# Mutating a nanobody against the chemotaxis protein CheW

A leucine on a short helix of the target, clostridial chemotaxis protein CheW, lies within a cluster of side chains from the starting nanobody.

Target sequence: MGNDLRQFVVFKLGDEEYGVDILQVKTIERIMNITRVPKAPKFVEGVINLRGEVVPVIDLRKRFDLPAKERTDSTRIIIVNVDSVTVGMIVDSASEVIHLSKEQIEAAPAIVGGIDSDYISGVGKIDERLLILLNLNKVLKSEELIQLENL

Starting binder: EVQLQASGGGFVQPGGSLRLSCAASGYTFSFHAMGWFRQAPGKEREFVSAIDSGSPPRTYYADSVKGRFTISRDNSKNTVYLQMNSLRAEDTATYYCAPVLLGSDPDLGGLYFYWGQGTQVTVSS

Backbone model:
């Protein structure tokens, strides 16, 4: 049981805060040059060279059908592992790790922040903040993970 | 459930050596960077060393231990090691291992998310 605390990397898309389980996060990188891949699936933004490893990258704003935003010095790429597939997620910012107990995590309502509740594993509460906790296996479906491996 | 078991501590004279081990389970060990930290009585926990998950892995050391300590990992055994040579009295502490978040963003430096039981290292004549 190890205290039942879960830890999340907190990131932003617009005014909303999101959490991804830190056990799925490899690293967080500053935005870097993204090389477009001809004939890549539409959800793929391109690839990056991460110290010699080619990592496919998606733009979470596009994935969630949010308005486009120009990248800034705060833009980050969160490198995650989903079912043994390494993929980068472009987010507006990522600067914090938080701890949540079971009492601080509630079930997601049907729609949170205008995104499909299928992407959401829960809602985290900390002080006056609400975090939309992502289920990465729902954000990236099995067939999409296979496509990412074949790039 | 994440579990981290640090071992290999003990009593040693100044100038001696110890090798610490940290067996990890409950998560994908080979995906994450691992770190060693220590805490002496009455002091804050401090960073000792880290090793990322690359091939080859990059290693990092606090200035106080550079040249004396060597971190390594064995992904087939889900274990990180700390070889401690030329030990000094100021190395006396409880040593902890943890997965760490490393990256190019200095604002997020070595963030730690699970602390196992530590192993005591006592350097005394």
């Amino acid at each position: 049981m190890g205290n039942d605390l879960r830890q999340f990397v907190v990131f932003k898309l617009g005014d909303e805060e999101y959490g991804v389980d830190i056990l799925q996060v490899k690293t967080i990188e500053r935005i870097m040059n993204i090389t477009r891949v001809p004939k890549a699936p539409k959800f793929v933004e391109g690839v990056i060279n991460l110290r010699g490893e080619v990592v496919p990258v998606i733009d979470l704003r596009k994935r969630f059908d949010l308005p486009a935003k120009e990248r800034t010095d705060s833009t980050r790429i969160i490198i995650v592992n989903v079912d043994s597939v390494t993929v980068g997620m472009i987010v507006d910012s990522a600067s914090e790790v938080i701890h949540l107990s079971k009492e601080q995590i509630e079930a997601a309502p049907a729609i949170v922040g205008g995104i499909d509740s299928d992407y959401i594993s829960g809602v985290g509460k900390i002080d006056e903040r609400l975090l939309i906790l992502l289920n990465l296996n729902k954000v990236l479906k099995s067939e999409e993970l296979i496509q990412l491996e074949n790039l | 459930e994440v579990q981290l078991q640090a071992s290999g501590g003990g009593f040693v004279q100044p100038g001696g050596s110890l090798r610490l081990s940290c067996a990890a389970s409950g998560y994908t060990f080979s995906f994450h960077a691992m770190g060693w930290f220590r805490q002496a009585p009455g002091k804050e926990r401090e960073f000792v060393s880290a090793i990322d998950s690359g091939s080859p892995p990059r290693t990092y050391y606090a200035d106080s231990v550079k040249g004396r300590f060597t971190i390594s990992r064995d992904n087939s055994k889900n274990t990180v090691y700390l070889q401690m040579n030329s030990l000094r009295a100021e190395d006396t502490a409880t040593y902890y291992c943890a997965p760490v978040l490393l990256g190019s963003d200095p604002d997020l430096g070595g963030l730690y998310f699970y602390w196992g039981q530590g192993t005591q290292v006592t350097v005394s004549s």

All structures and outcomes here are computed rather than measured, and real binding may differ. Numbering is sequential along each chain, not by an antibody scheme.

That leucine, target Leu23, meets the binder's framework and its CDR1 and CDR3 loops. CDR3 also follows the target strand around Thr27, while CDR2 faces target Arg51. Each design modifies the working design, the best so far, and mutations are carried forward only where stated.

## p.His32Gln/p.Phe113Pro

It is p.His32Gln/p.Phe113Pro that is being evaluated, and the result is a far looser predicted binder than the starting design. In CDR1, Gln32 keeps histidine's contacts with target Leu23 and adds a hydrogen bond to the Val25 backbone. In CDR3, Pro113, which has no backbone NH, loses Leu23 packing and a hydrogen bond to target Gln7. New contacts from binder Pro99, Tyr114 and Trp115 apparently do not compensate.

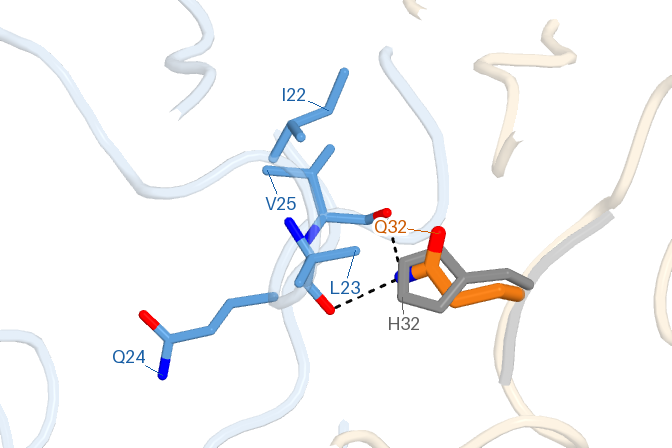
The p.His32Gln site, with the old side chain gray, the new one orange and target Ile22 to Val25 blue. Dashes in these pictures mark polar contacts in a single prediction; a bond that most other predictions lack is treated as absent in the text.

## p.Leu102Tyr/p.Tyr114Phe

Entry — p.Leu102Tyr/p.Tyr114Phe, predicted binding: essentially no change from the working design. Binder residue 102 still bonds to target Thr27 through its backbone, which may explain why either side chain serves. Phe114 keeps tyrosine's packing against target Leu23 and also reaches Gln7.

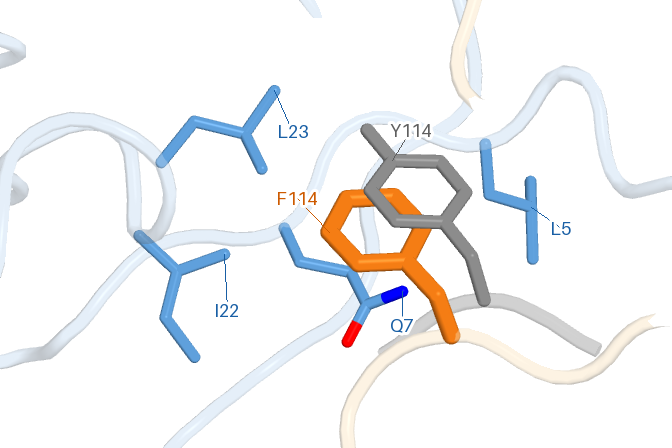
The p.Tyr114Phe site beside target Gln7 and Leu23.

## p.Asp52Phe/p.Leu101Ala

Judged against the working design, the p.Asp52Phe/p.Leu101Ala variant's predicted hold is far looser. No reliable bound arrangement emerges. Beforehand, binder Asp52 only grazes target Arg51, and Leu101 lightly brushes a patch including target Val9, Ile28 and Val97. Lost charge pairing or hydrophobic bulk could matter, but such faint contacts hardly explain the drop.

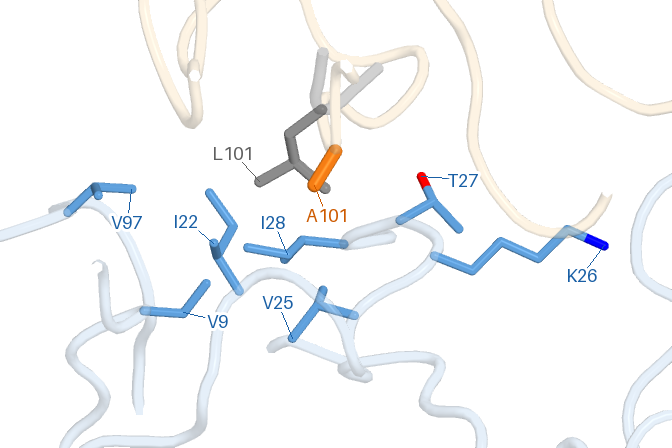
The p.Leu101Ala site with target Val9, Val25, Ile28 and Val97.

## p.Leu101Ser/p.Leu102Pro

What p.Leu101Ser/p.Leu102Pro produces is much weaker predicted binding, again without a dependable placement on CheW. Serine puts a polar group where Leu101 skirts hydrophobic target residues, and proline removes the backbone NH at a position that bonds to target Thr27. Either could unsettle CDR3.

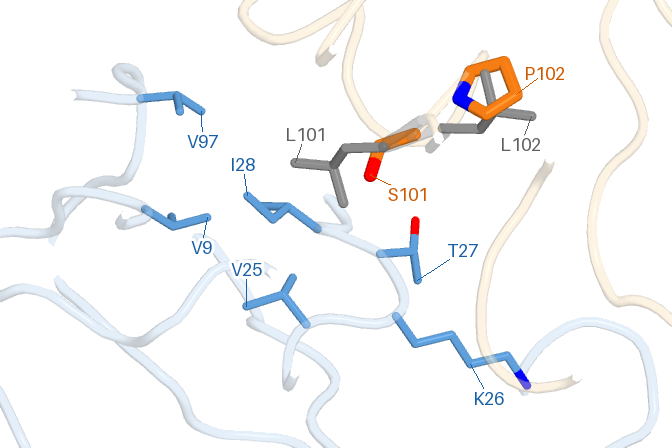
The p.Leu101Ser/p.Leu102Pro sites along target Val25 to Ile28.

## p.Tyr27Lys/p.Arg58Ile

With p.Tyr27Lys/p.Arg58Ile under evaluation, the modelled binder is looser than the working design. Binder Lys27 rests against target Leu23 as tyrosine does, while Ile58 gives up arginine's contact with target Arg51. Separating two positive charges might seem helpful, but any benefit may be outweighed by lost packing or by the missing ring at 27.

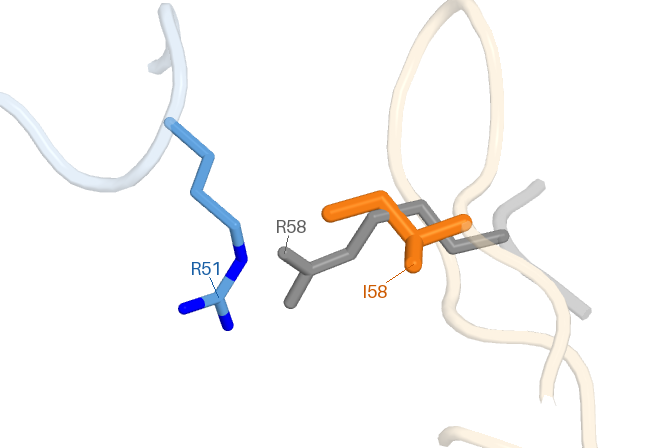
The p.Arg58Ile site with target Arg51.

## p.Phe31Gln/p.Phe113Met

Entry — p.Phe31Gln/p.Phe113Met, computed binding: a regression from the working design. Binder Phe31 spreads across target Gln24, Val25, Lys26, Val80 and Asn81, whereas glutamine meets only Asn81, adding a hydrogen bond there. Met113 loses target Leu23 and the backbone bond to Gln7. The two effects cannot be separated.

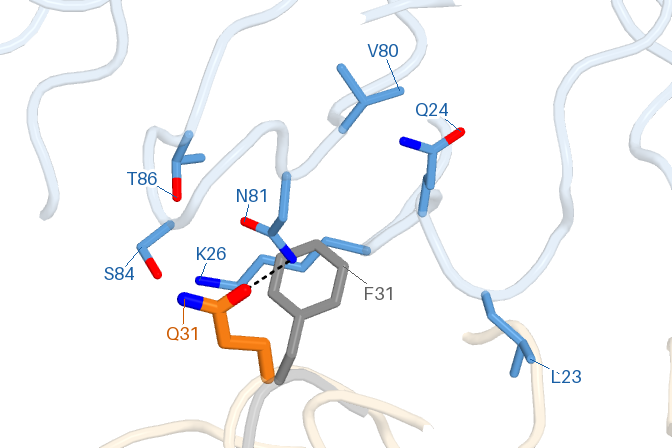
The p.Phe31Gln site near target Gln24, Lys26 and Asn81.

## p.Leu108Val/p.Tyr114Ile

Against the working design, the expected hold of p.Leu108Val/p.Tyr114Ile is about the same. The shorter Val108 retains target Ile28 and Ser95 but not Glu96, and Ile114 lets go of target Leu23. Both lost contacts appear dispensable here.

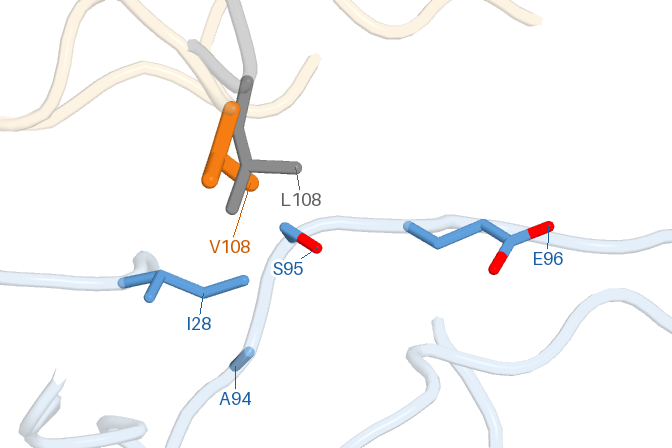
The p.Leu108Val site with target Ile28, Ser95 and Glu96.

## p.Phe31Tyr/p.Gly103Val

What p.Phe31Tyr/p.Gly103Val yields is weaker modelled binding. Tyr31 hydrogen-bonds to target Ser84 but keeps only Asn81 of phenylalanine's partners. Val103 leans on target Ile28, which glycine merely skims, and binder Asp105 gains a salt bridge to target Arg30. These gains may come at a cost, since branched valine restricts a loop backbone far more than glycine does.

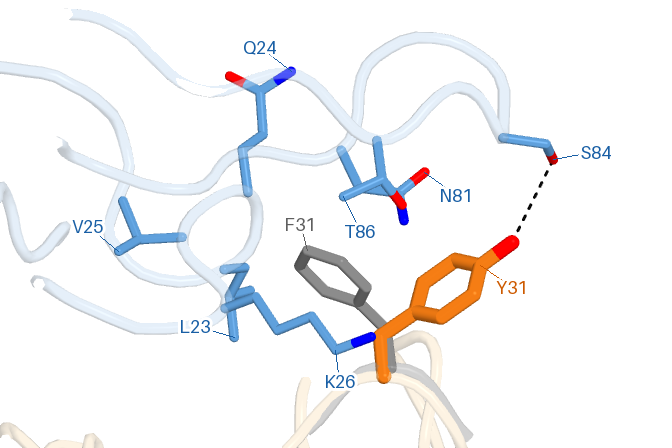
The p.Phe31Tyr site with target Lys26, Asn81 and Ser84.

## p.His32Arg/p.Arg58Thr

Here p.His32Arg/p.Arg58Thr is evaluated, and the binder is predicted to be looser than the working design. Arg32 bonds to the target Val25 backbone but loses histidine's packing and hydrogen bond at Leu23. Thr58 loses target Arg51, as isoleucine does, so once more removing that like charge brings no net gain.

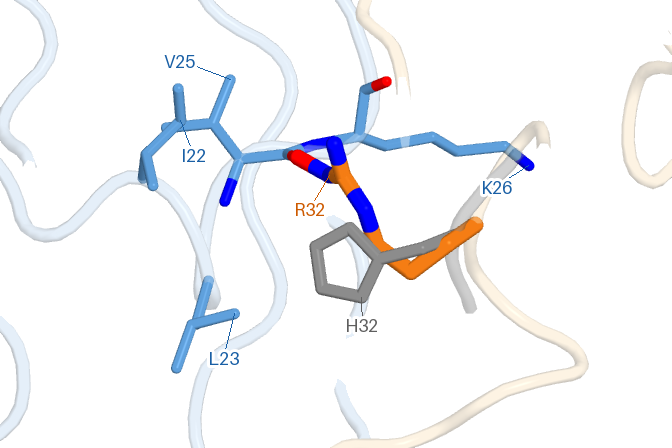
The p.His32Arg site beside target Leu23 and Val25.

## p.Ser104Tyr/p.Tyr114Val

Entry — p.Ser104Tyr/p.Tyr114Val, expected binding: a step back from the working design. Tyr104 forfeits serine's hydrogen bond to target Glu29 and scarcely reaches Arg30, while Val114 leaves target Leu23. Since Ile114 loses that contact without evident harm, the bulky ring at 104 is the likelier cause.

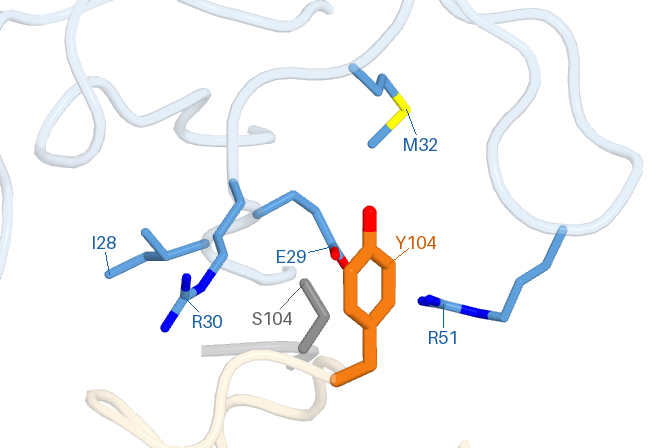
The p.Ser104Tyr site near target Glu29 and Arg30.

## p.Phe31Gln/p.Tyr114His

Judged against the working design, the computed hold of p.Phe31Gln/p.Tyr114His is looser. Gln31 again engages only target Asn81, and His114 trades target Leu23 for a glancing touch on Gln7. Both glutamine designs suggest that a polar residue suits position 31 poorly, though neither isolates it.

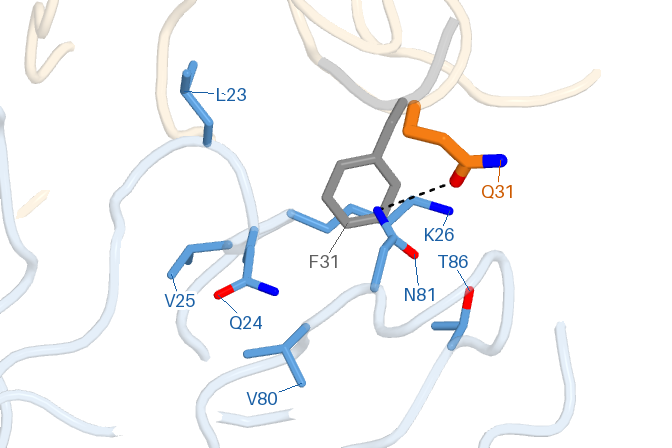
The p.Phe31Gln site with target Val25, Val80 and Asn81.

## p.Asp107Ser/p.Leu111Pro

What p.Asp107Ser/p.Leu111Pro produces is tighter predicted binding, and both mutations enter the working design. Neither aspartate nor serine at 107 has a lasting target contact, and Pro111 loses leucine's contact with target Val97. However, neighboring binder Tyr112 now settles against target Ile22. The benefit is plausibly indirect, through a reshaped or stiffer CDR3, and could come from either mutation.

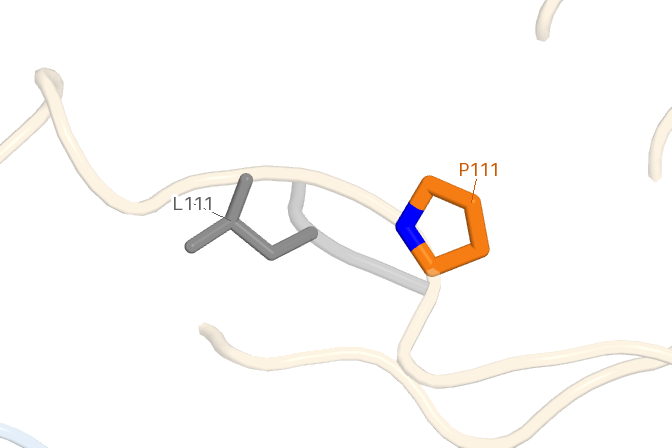
The p.Leu111Pro site, with the old binder laid onto the new pose and no target residue near enough to draw.

## p.Phe31Trp/p.Tyr112Val

It is p.Phe31Trp/p.Tyr112Val that is tested, and the predicted binder is looser than the new working design. Trp31 keeps phenylalanine's partners and adds target Gln24. Val112 retains target Ile22 and gains a backbone bond to Gln7, but loses tyrosine's Leu23 packing and hydrogen bond to the Val25 backbone. Valine is probably too short to span this site.

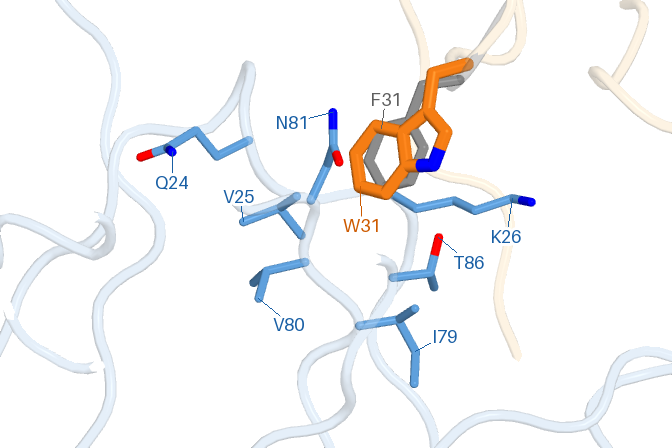
The p.Phe31Trp site with target Gln24, Lys26 and Asn81.

## p.Phe113Ile/p.Tyr114Phe

Entry — p.Phe113Ile/p.Tyr114Phe, modelled binding: about level with the working design, which stays as it is. In that design, Phe113 contacts only target Gln7, and Tyr114 has no stable partner. Ile113 adds target Leu5, His99 and a backbone bond to Gln7, while Phe114 reaches target Leu23. The extra contacts bring no evident advantage.

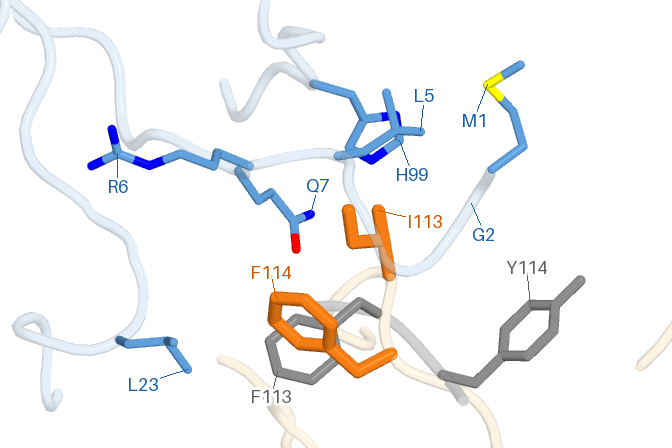
The p.Phe113Ile/p.Tyr114Phe sites with target Leu5, Gln7, Leu23 and His99.

## p.Pro106Asp/p.Tyr112Ile

Compared with the working design, p.Pro106Asp/p.Tyr112Ile has a looser predicted hold. Asp106 loses proline's faint contact with target Arg30 and may make the loop more flexible. Ile112 keeps only target Ile22, again suggesting that tyrosine's reach and hydroxyl matter.

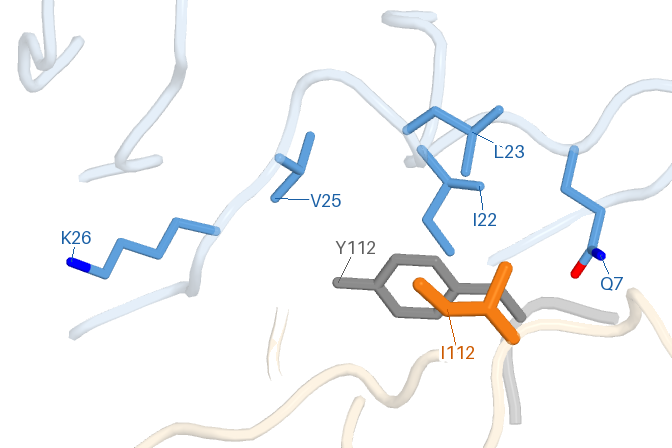
The p.Tyr112Ile site with target Ile22, Leu23 and Val25.

## p.Phe31Ile/p.Phe113Ile

What p.Phe31Ile/p.Phe113Ile gives is tighter computed binding, and both mutations are carried forward. Ile113 keeps target Gln7, adds a backbone bond to it and reaches Leu5. Ile31 retains only target Asn81, and binder Leu101 loses its packing against target Thr27. Broad aromatic coverage at 31 therefore seems unnecessary. Because Ile113 brings no gain alongside Phe114, the contacts do not settle which mutation helps.

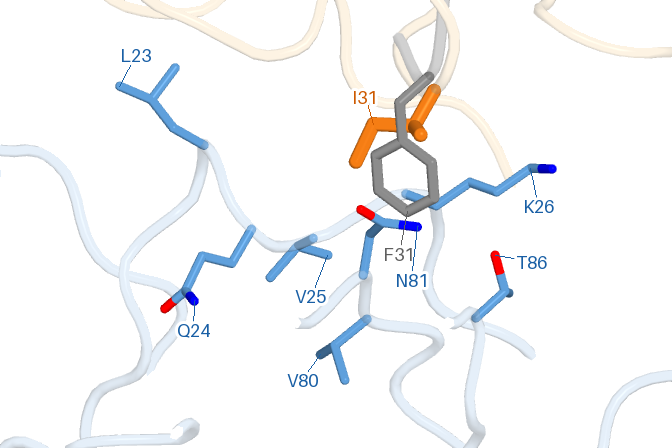
The p.Phe31Ile site with target Lys26, Val80 and Asn81.

## p.Ser104Asp/p.Tyr112Glu

With p.Ser104Asp/p.Tyr112Glu under evaluation, the binder is predicted to be far looser than the working design and cannot be placed with confidence. Beforehand, Ser104 makes a web of hydrogen bonds with target Ile28, Glu29 and Arg30. Aspartate there may repel Glu29, while Glu112 would put a charge where tyrosine covers hydrophobic target Ile22 and Leu23.

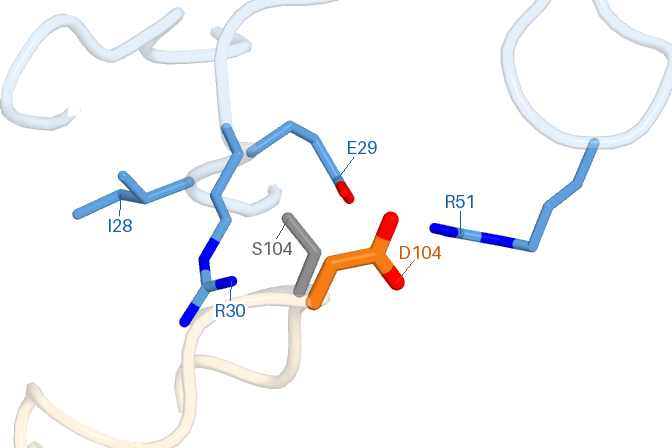
The p.Ser104Asp site with target Ile28, Glu29 and Arg30.

## The resulting nanobody

The best design carries p.Phe31Ile/p.Asp107Ser/p.Leu111Pro/p.Phe113Ile. It is predicted to bind far better than the start, with a confidently modelled interface.

Final sequence: EVQLQASGGGFVQPGGSLRLSCAASGYTFSIHAMGWFRQAPGKEREFVSAIDSGSPPRTYYADSVKGRFTISRDNSKNTVYLQMNSLRAEDTATYYCAPVLLGSDPSLGGPYIYWGQGTQVTVSS

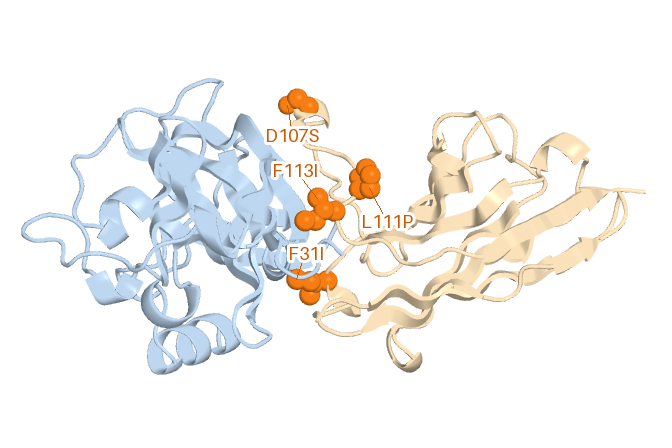
The whole final complex, with the target pale blue, the binder pale orange and side chains that differ from the start as orange spheres.

## What the predictions favor

Since the mutations come in pairs, preferences at single positions remain inferences. At the target helix, the predictions favor surrounding Leu23 with binder Val2, Tyr27, His32 and Tyr112. The last two combine ring packing with hydrogen bonds to the target backbone. Binder Tyr114 joins them but appears more replaceable.

Along the target strand from Thr27 to Arg30, they favor leucine at binder 101, a backbone free to hydrogen-bond at 102 and a small, neutral serine at 104. Either leucine or valine at 108 covers target Ile28. Binder Asp52 and Asp105 form salt bridges with target Arg51 and Arg76 respectively, and binder Arg58 seems worth keeping despite its charge. Ser107 with Pro111 is favored, apparently for loop shape, as are the hydrophobic isoleucines at 31 and 113 together.

The predictions argue against polar replacements at binder 31, replacing His32 or Tyr112, shrinking Leu101, proline at 102 or 113, and a bulky or acidic side chain at 104.